# Nanobody design against a KTSC domain-containing protein

The target was a KTSC domain-containing protein.

Target sequence: MRPREEFFSREDRYSLGFDDESGRYVVSSPVSTGVVDYEEYFELTASQYAQMLADPATAVTFIEECRRREHDDLLMQQPGWNRGTPV

Starting nanobody: DVQLVESGGGLVQPGGSLRLSCAASGRTSDTILEGWFRQAPGKEREFIGAILVRVGVPYYALSEKGRFTISRDNSKNTLYLQMNSLRPEDTAVYYCAAKGRGSSYGGYFSYWGQGTLVTVSS

Structure prediction before any mutation:
Amino acid sequence: MRPREEFFSREDRYSLGFDDESGRYVVSSPVSTGVVDYEEYFELTASQYAQMLADPATAVTFIEECRRREHDDLLMQQPGWNRGTPV
Amino acid sequence: DVQLVESGGGLVQPGGSLRLSCAASGRTSDTILEGWFRQAPGKEREFIGAILVRVGVPYYALSEKGRFTISRDNSKNTLYLQMNSLRPEDTAVYYCAAKGRGSSYGGYFSYWGQGTLVTVSS
Repeated sequence: MRPREEFFSREDRYSLGFDDESGRYVVSSPVSTGVVDYEEYFELTASQYAQMLADPATAVTFIEECRRREHDDLLMQQPGWNRGTPV
Repeated sequence: DVQLVESGGGLVQPGGSLRLSCAASGRTSDTILEGWFRQAPGKEREFIGAILVRVGVPYYALSEKGRFTISRDNSKNTLYLQMNSLRPEDTAVYYCAAKGRGSSYGGYFSYWGQGTLVTVSS
């Protein structure tokens, strides 16, 4: 999965993007196993994506919920046994 | 690099309707989000809502969307705000704004129009 990044927050370490292959909007943030660093991608509705672009505070709230694993049903790629932790 | 020009404001009676336009020119292909704001006298600027330019899907902030509808004609690079059932409290200067791709170092919306005045009065 290689979404086109449309917005990146350096301070809060998340990206908003669009995945042409699936036609879906995503928010992502980095995780690490200690050995491998990668991105976890969560699906957004178009309305949520517009909201997060317009108001970054709503994106920060949502991504922090994701970091607490409160939105795992929205993960676009299910984690394996060795899931990274937020970095 | 993007210029925005609002039009369509004016005086309208309570209960009336008005459609505002925002014509975009310049490097519009880099714009990902366009939105409407308003500022009534003595009040802070209020976010009305925005639209994803690519697909035309709107997001509305705190207001009831039943009276206001945001749309866009991509062939004309023009954003619209349809306002129905207008009330005196809708009196404000209405601004369109646009956001390009990039990081959060700058403001959320980088390009702004000059505004168009809407007065709702009998």

None of these binders was made or assayed, so every structure and outcome here is a computed prediction.

## Binder side chains around the target's helical face

The first variant changed binder tyrosine 59 to lysine in CDR2 (numbered sequentially along the chain). It scored far below the baseline, meaning the best design so far, here the starting nanobody. Tyr59 had rested against target Gln51, whereas with lysine the nanobody could not be placed reliably. A flexible, charged chain was probably a poor substitute for a flat ring against this helix.

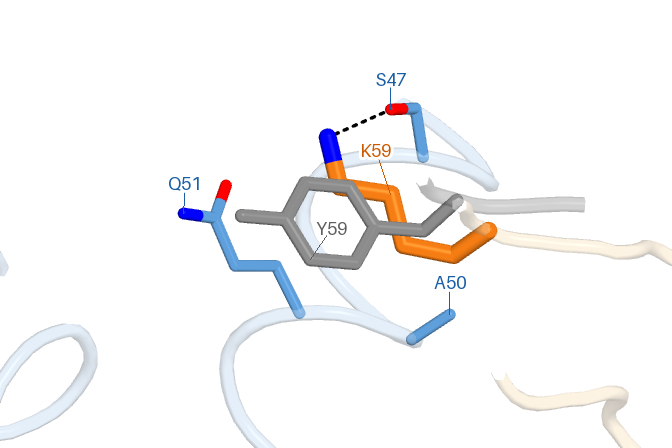
Binder tyrosine 59 (gray) to lysine (orange), with target Ser47, Ala50 and Gln51 in blue. Each close-up shows one of several predicted models, with close polar atoms joined by dashes; some don't hold up in repeat predictions, and the text doesn't count them.

Changing binder tyrosine 59 to phenylalanine also scored far below the baseline. The ring that had met target Gln51 was retained, yet no dependable complex emerged. Since only the hydroxyl was removed, the position appeared to need a polar tip as well as an aromatic surface.

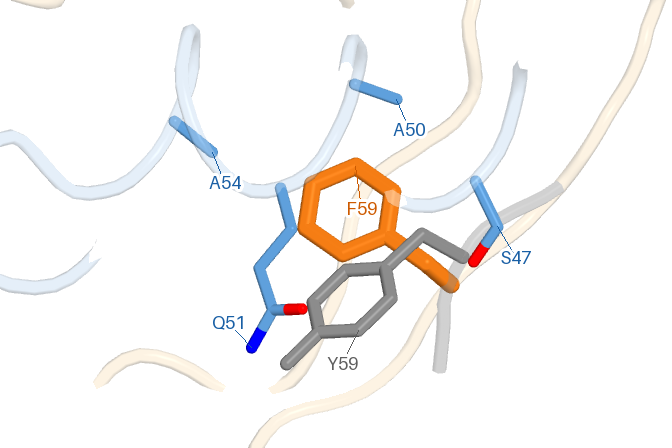
Binder tyrosine 59 to phenylalanine, with target Ser47, Ala50, Gln51 and Ala54.

In CDR3, the substitution of phenylalanine 109 to serine scored far below the baseline. Phe109 had made no consistent contact with the target, so the contacts did not explain why the variant's placement became uncertain. The ring may have supported the shape of the binder's own loop.

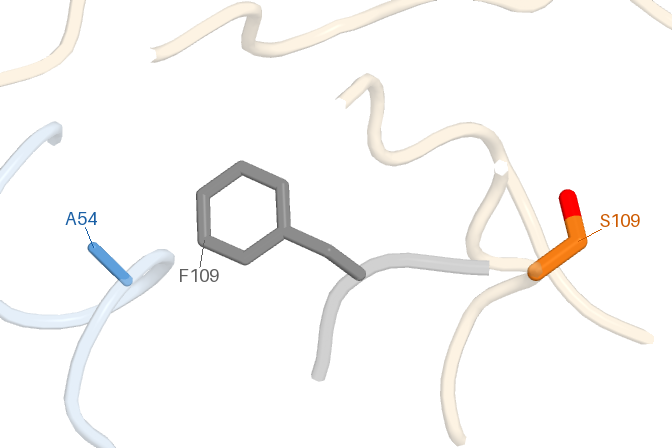
Binder phenylalanine 109 to serine, with the variant laid onto the earlier pose beside target Ala54.

A variant taking CDR1 leucine 33 to valine scored far below the baseline. Leu33 had nestled against target Ala50, Leu53 and Ala54, a nonpolar patch on the helix, and valine gave no trustworthy binding arrangement. Valine is also hydrophobic, but it is shorter and branches next to the backbone, so it may have failed to reach the patch.

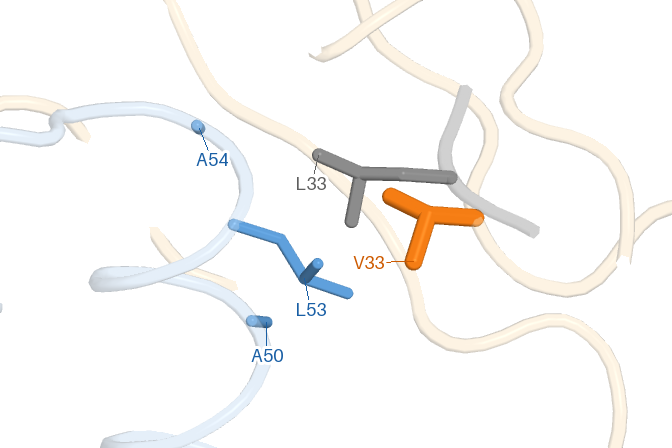
Binder leucine 33 to valine, with target Ala50, Leu53 and Ala54.

With CDR2 leucine 52 changed to threonine, the design scored far below the baseline. Leu52 had sat among target Tyr25, Ala46, Tyr49 and Ala50, where strand and helix meet. The threonine variant had no well-defined position on the target, plausibly because a smaller, partly polar side chain could not fill that surface of rings and methyl groups.

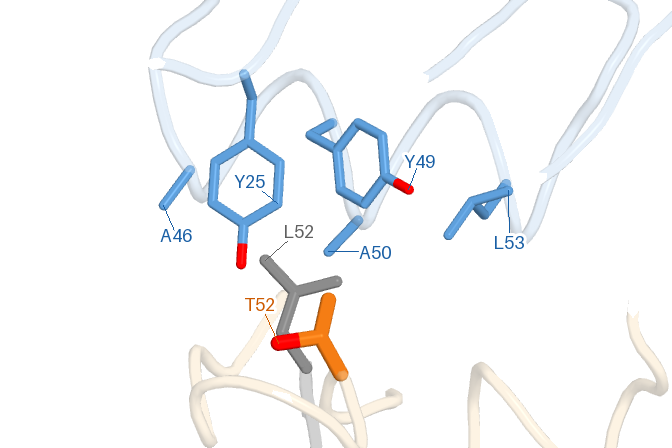
Binder leucine 52 to threonine, with target Tyr25, Ala46, Tyr49, Ala50 and Leu53.

## The target's strands at Tyr25 and Phe8

Changing CDR2 valine 55 to aspartate scored above the baseline. Valine had only grazed target Tyr25, while aspartate lay against it and formed a hydrogen bond. Binder Tyr59 also gained contact with target Ala50. A carboxylate is a good acceptor for a tyrosine hydroxyl, which likely made this marginal contact useful. Asp55 was carried forward in the new baseline.

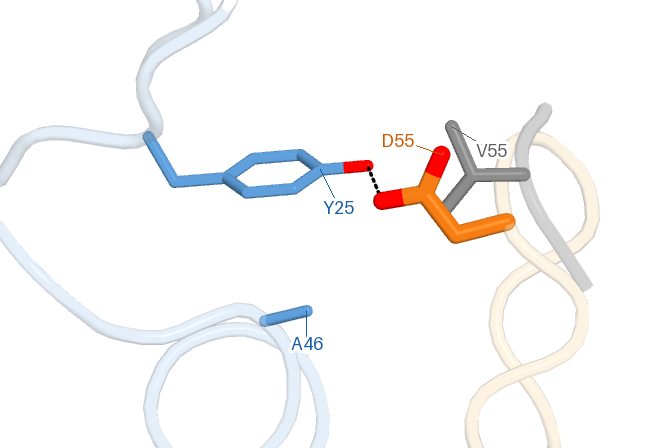
Binder valine 55 to aspartate, with target Tyr25 and Ala46.

The substitution of CDR3 serine 104 to proline scored about level with the new baseline. Ser104 had touched target Phe7 and Ser9 and shared a backbone hydrogen bond with target Phe8. Proline, which lacks a backbone NH, kept no regular contact. Binder Lys99 also lost target Phe7, while binder Gly102 and Ser103 lost their backbone bond and packing, respectively, with target Phe8. That these losses cost so little suggested that this stretch of strand pairing was not decisive. Ser104 stayed.

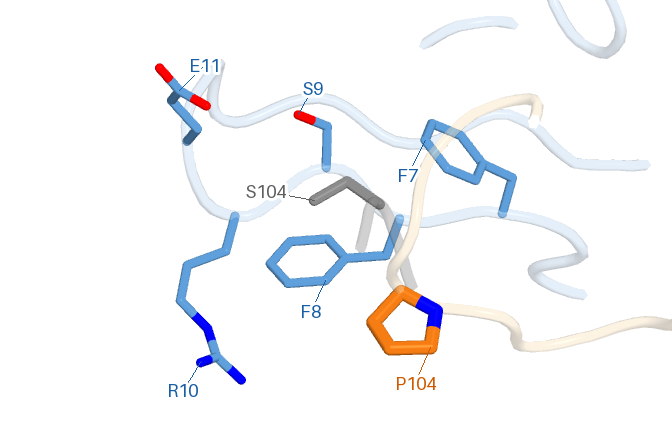
Binder serine 104 to proline, with target residues Phe7 through Glu11.

Taking binder serine 104 to asparagine likewise scored about the same as the baseline and was not adopted. Asparagine kept the backbone bond to target Phe8 and the contact with target Ser9, though not the one with Phe7. A bond between backbones can often survive a change of side chain, as it did here.

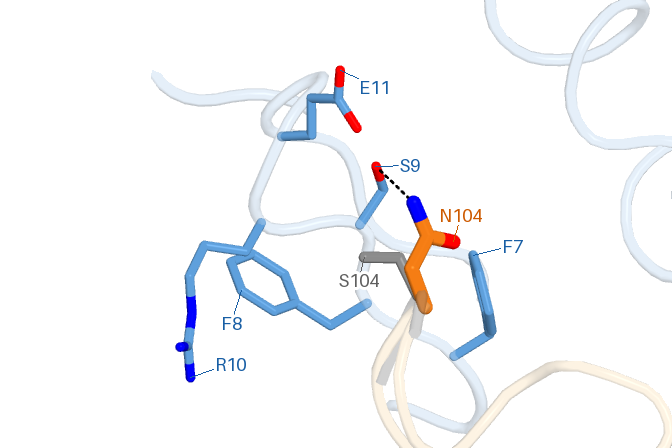
Binder serine 104 to asparagine, with target residues Phe7 through Glu11.

## CDR2 and CDR1 across the helix and sheet

When CDR2 tyrosine 59 was changed to asparagine, the variant scored below the baseline. In that baseline Tyr59 spanned target Ala50, Gln51 and Ala54, but asparagine reached only Gln51. Together with the lysine and phenylalanine results, this suggested that neither polarity nor a ring was enough alone, and that tyrosine suited the site by offering both.

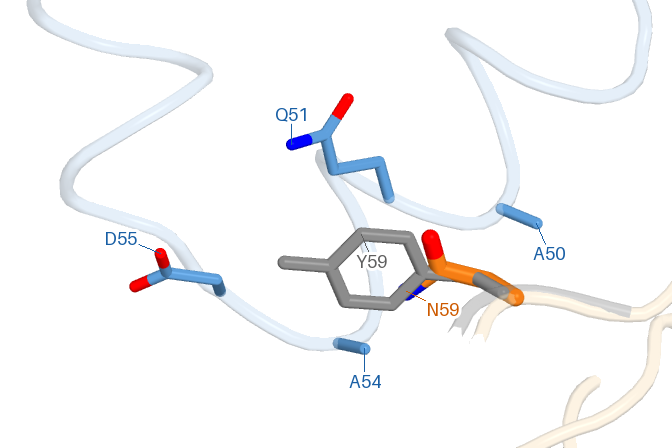
Binder tyrosine 59 to asparagine, with the target's Ala50, Gln51, Ala54 and Asp55.

Nearby in CDR2, valine 57 to arginine scored far below the baseline. Valine had leaned on target Ala46 and Ser47, and arginine found no lasting partner. Binder Tyr59 moved from target Gln51 to Ala46 and Ser47, and binder Arg101 lost its packing against target Glu6. The long, charged side chain probably fitted poorly at the start of the helix and disturbed its neighbors.

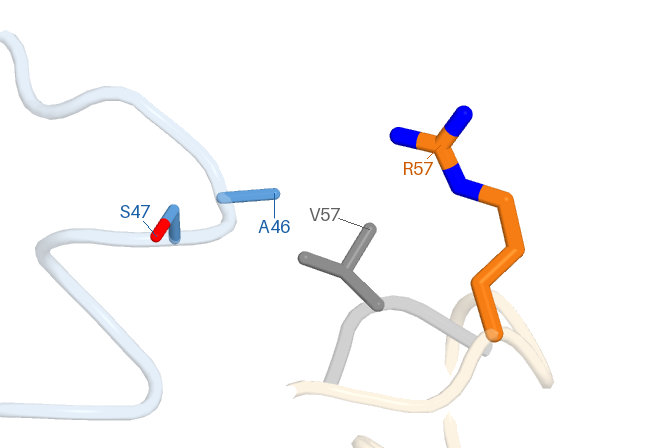
Binder valine 57 to arginine, with target Ala46 and Ser47.

The variant with CDR2 arginine 54 changed to glycine scored below the baseline. Arg54 had formed a salt bridge with target Glu6 and lain against target Phe18 and Tyr25. Glycine kept none of this, and binder Leu52 also lost contact with target Tyr25 and Ala46. The missing charge, the missing bulk or a looser loop could each have contributed.

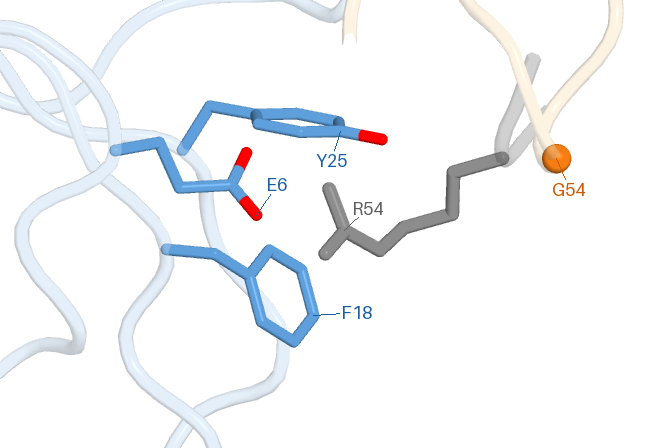
Binder arginine 54 to glycine, with target Glu6, Phe18 and Tyr25.

Changing CDR1 leucine 33 to aspartate scored far below the baseline. Instead of covering target Ala50, Leu53 and Ala54, the residue ended up near target Glu6, another negative charge, and the whole nanobody shifted. Binder Ile32 traded target Leu53 for Arg4, binder Asp55 replaced Val57 against target Ala46, and binder Tyr59 reached target Leu53. The salt bridge from binder Arg54 to target Glu6 was lost. Like the valine result, this pointed to a need for a nonpolar side chain with leucine's reach.

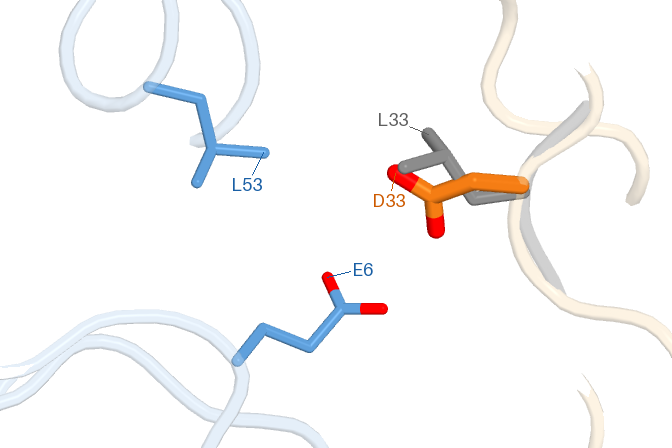
Binder leucine 33 to aspartate, with the old binder laid onto the new pose beside target Glu6 and Leu53.

## The strand edge and the start of the helix

In CDR3, serine 104 to threonine scored on a par with the baseline, which stayed unchanged. Threonine only brushed target Phe7 and Phe8, giving up serine's packing and backbone bond, while binder Ser103 gained a hydrogen bond to the backbone of target Phe8. That bond may have compensated, although the proline result suggested there was little to compensate for.

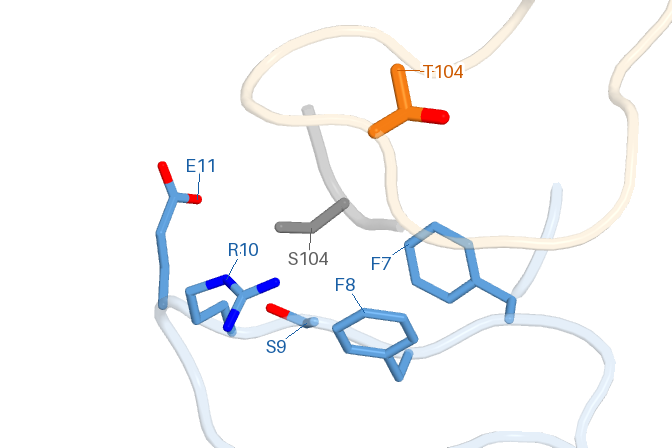
Binder serine 104 to threonine, with target residues Phe7 through Glu11.

A variant taking CDR2 valine 57 to serine scored above the baseline. Where valine had pressed against target Ala46 and Ser47, serine just skimmed Ala46, and binder Tyr59 lost contact with target Ala50. These losses did not themselves explain the gain. One possibility was that a small polar residue left Tyr59 better placed, since it hydrogen-bonded to target Gln51 in this design. Ser57 joined Asp55 in the baseline.

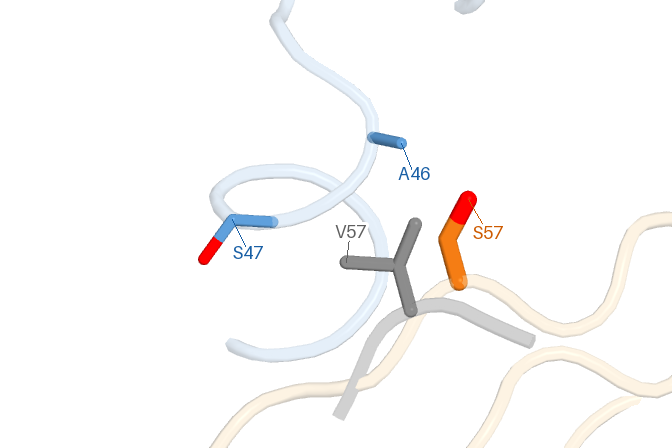
Binder valine 57 to serine, with target Ala46 and Ser47.

Changing binder serine 57 to glycine scored far below this baseline. Glycine made faint contact with target Ser47 and Ala50 as well as Ala46, but the hydrogen bond between binder Tyr59 and target Gln51 disappeared. Glycine's backbone freedom may have unsettled CDR2. Arginine here had also disrupted the Tyr59 contact with Gln51, so the position seemed to need a small side chain that left this pairing intact.

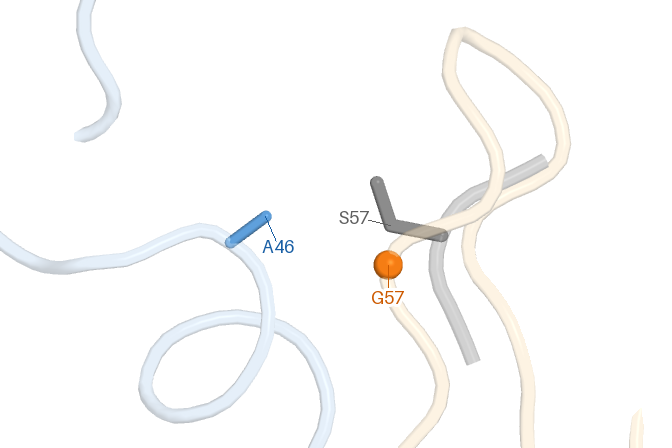
Binder serine 57 to glycine, with target Ala46.

## CDR3 glycines and the surroundings of target Glu6

The substitution of CDR3 glycine 106 to leucine scored neither clearly above nor below the baseline and was not kept. Glycine had been at the very edge of contact with target Pro56, and leucine made no persistent contact. The added hydrophobic bulk apparently had no target surface to cover.

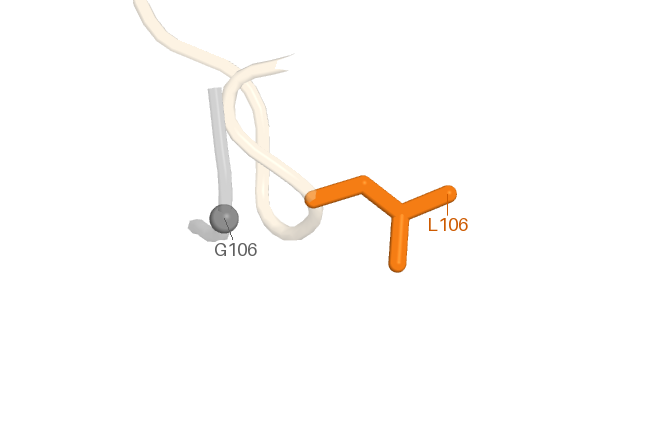
Binder glycine 106 to leucine, with no target residue close enough to draw.

With CDR3 glycine 100 changed to arginine, the design scored roughly even with the baseline, and glycine was retained. Neither residue engaged the target consistently. Although the binder's neighboring Lys99 and Arg101 were part of the interface, the extra charge seemed to find no partner.

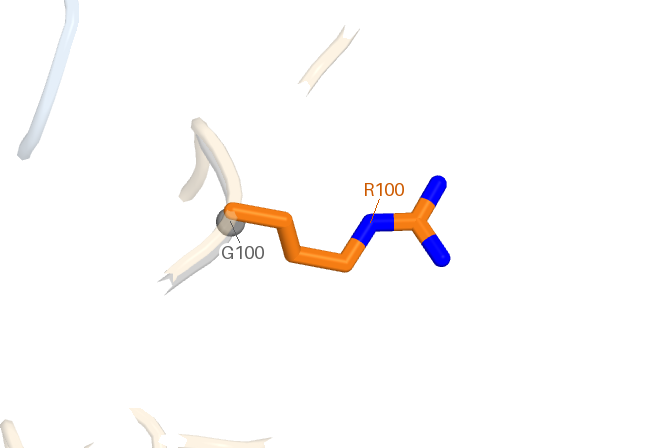
Binder glycine 100 to arginine, with no target residue near enough to show.

In CDR1, isoleucine 32 to arginine scored far below the baseline. Ile32 had touched both target Glu6 and Leu53. Arginine stayed against Glu6 and formed a salt bridge with it, but no longer met Leu53, and binder Arg101 lost its own salt bridge to Glu6. The new ion pair thus appeared merely to replace an existing one, at the cost of a hydrophobic contact.

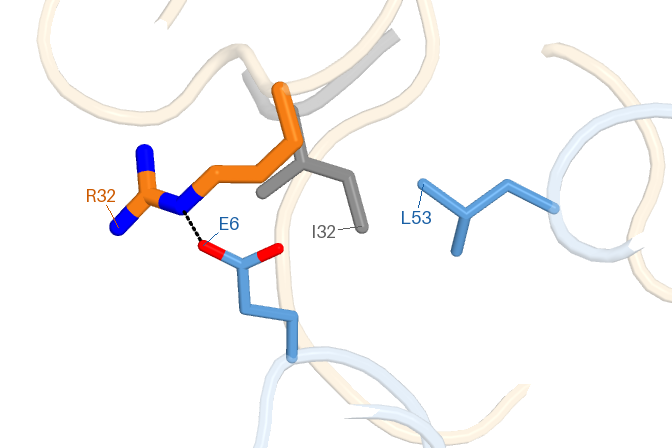
Binder isoleucine 32 to arginine, with target Glu6 and Leu53.

## The interface as a whole

The best design carried valine 55 to aspartate and valine 57 to serine, both in CDR2. It scored far above the starting nanobody, and its interface was predicted with moderate confidence.

Final nanobody: DVQLVESGGGLVQPGGSLRLSCAASGRTSDTILEGWFRQAPGKEREFIGAILVRDGSPYYALSEKGRFTISRDNSKNTLYLQMNSLRPEDTAVYYCAAKGRGSSYGGYFSYWGQGTLVTVSS

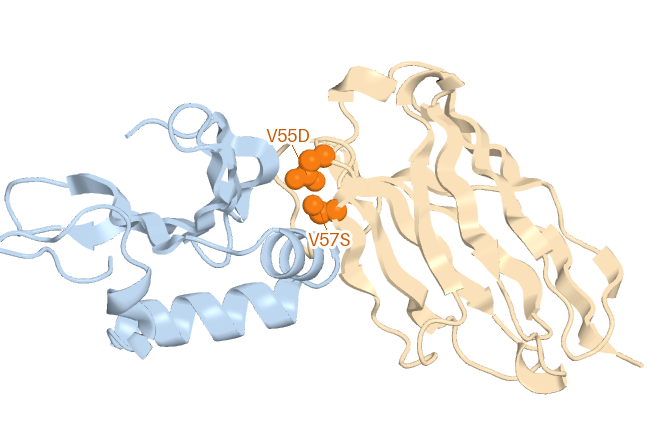
The final complex, with the target in pale blue, the binder in pale orange and the changed binder side chains, Asp55 and Ser57, as orange spheres.

The predictions favored a binder that covered the target's helical face with well-fitted hydrophobic side chains. Binder Leu33 lay over target Ala50, Leu53 and Ala54, binder Leu52 filled the junction around target Tyr25 and Tyr49, and binder Ile32 reached target Leu53. Binder Phe47 and Phe109 both met target Ala54 in the final model, though Phe47 was never varied.

Around that center, they favored tyrosine at binder position 59 for target Gln51, a hydrogen-bonding aspartate at 55 for target Tyr25, and a small serine at 57. Arginine was preferred to glycine at 54, beside target Phe18, although the final salt bridge to target Glu6 came from binder Arg101. CDR3 also paired its backbone with the target's strand, but the substitutions tried at binder positions 100, 104 and 106 made little difference.

The predictions disfavored shortening or adding polarity to the binder's Leu33 and Leu52, removing either the ring or the hydroxyl of Tyr59, and giving up the ring of Phe109. They also weighed against glycine at 54 or 57 and arginine at 32 or 57, even where an arginine brought a new salt bridge.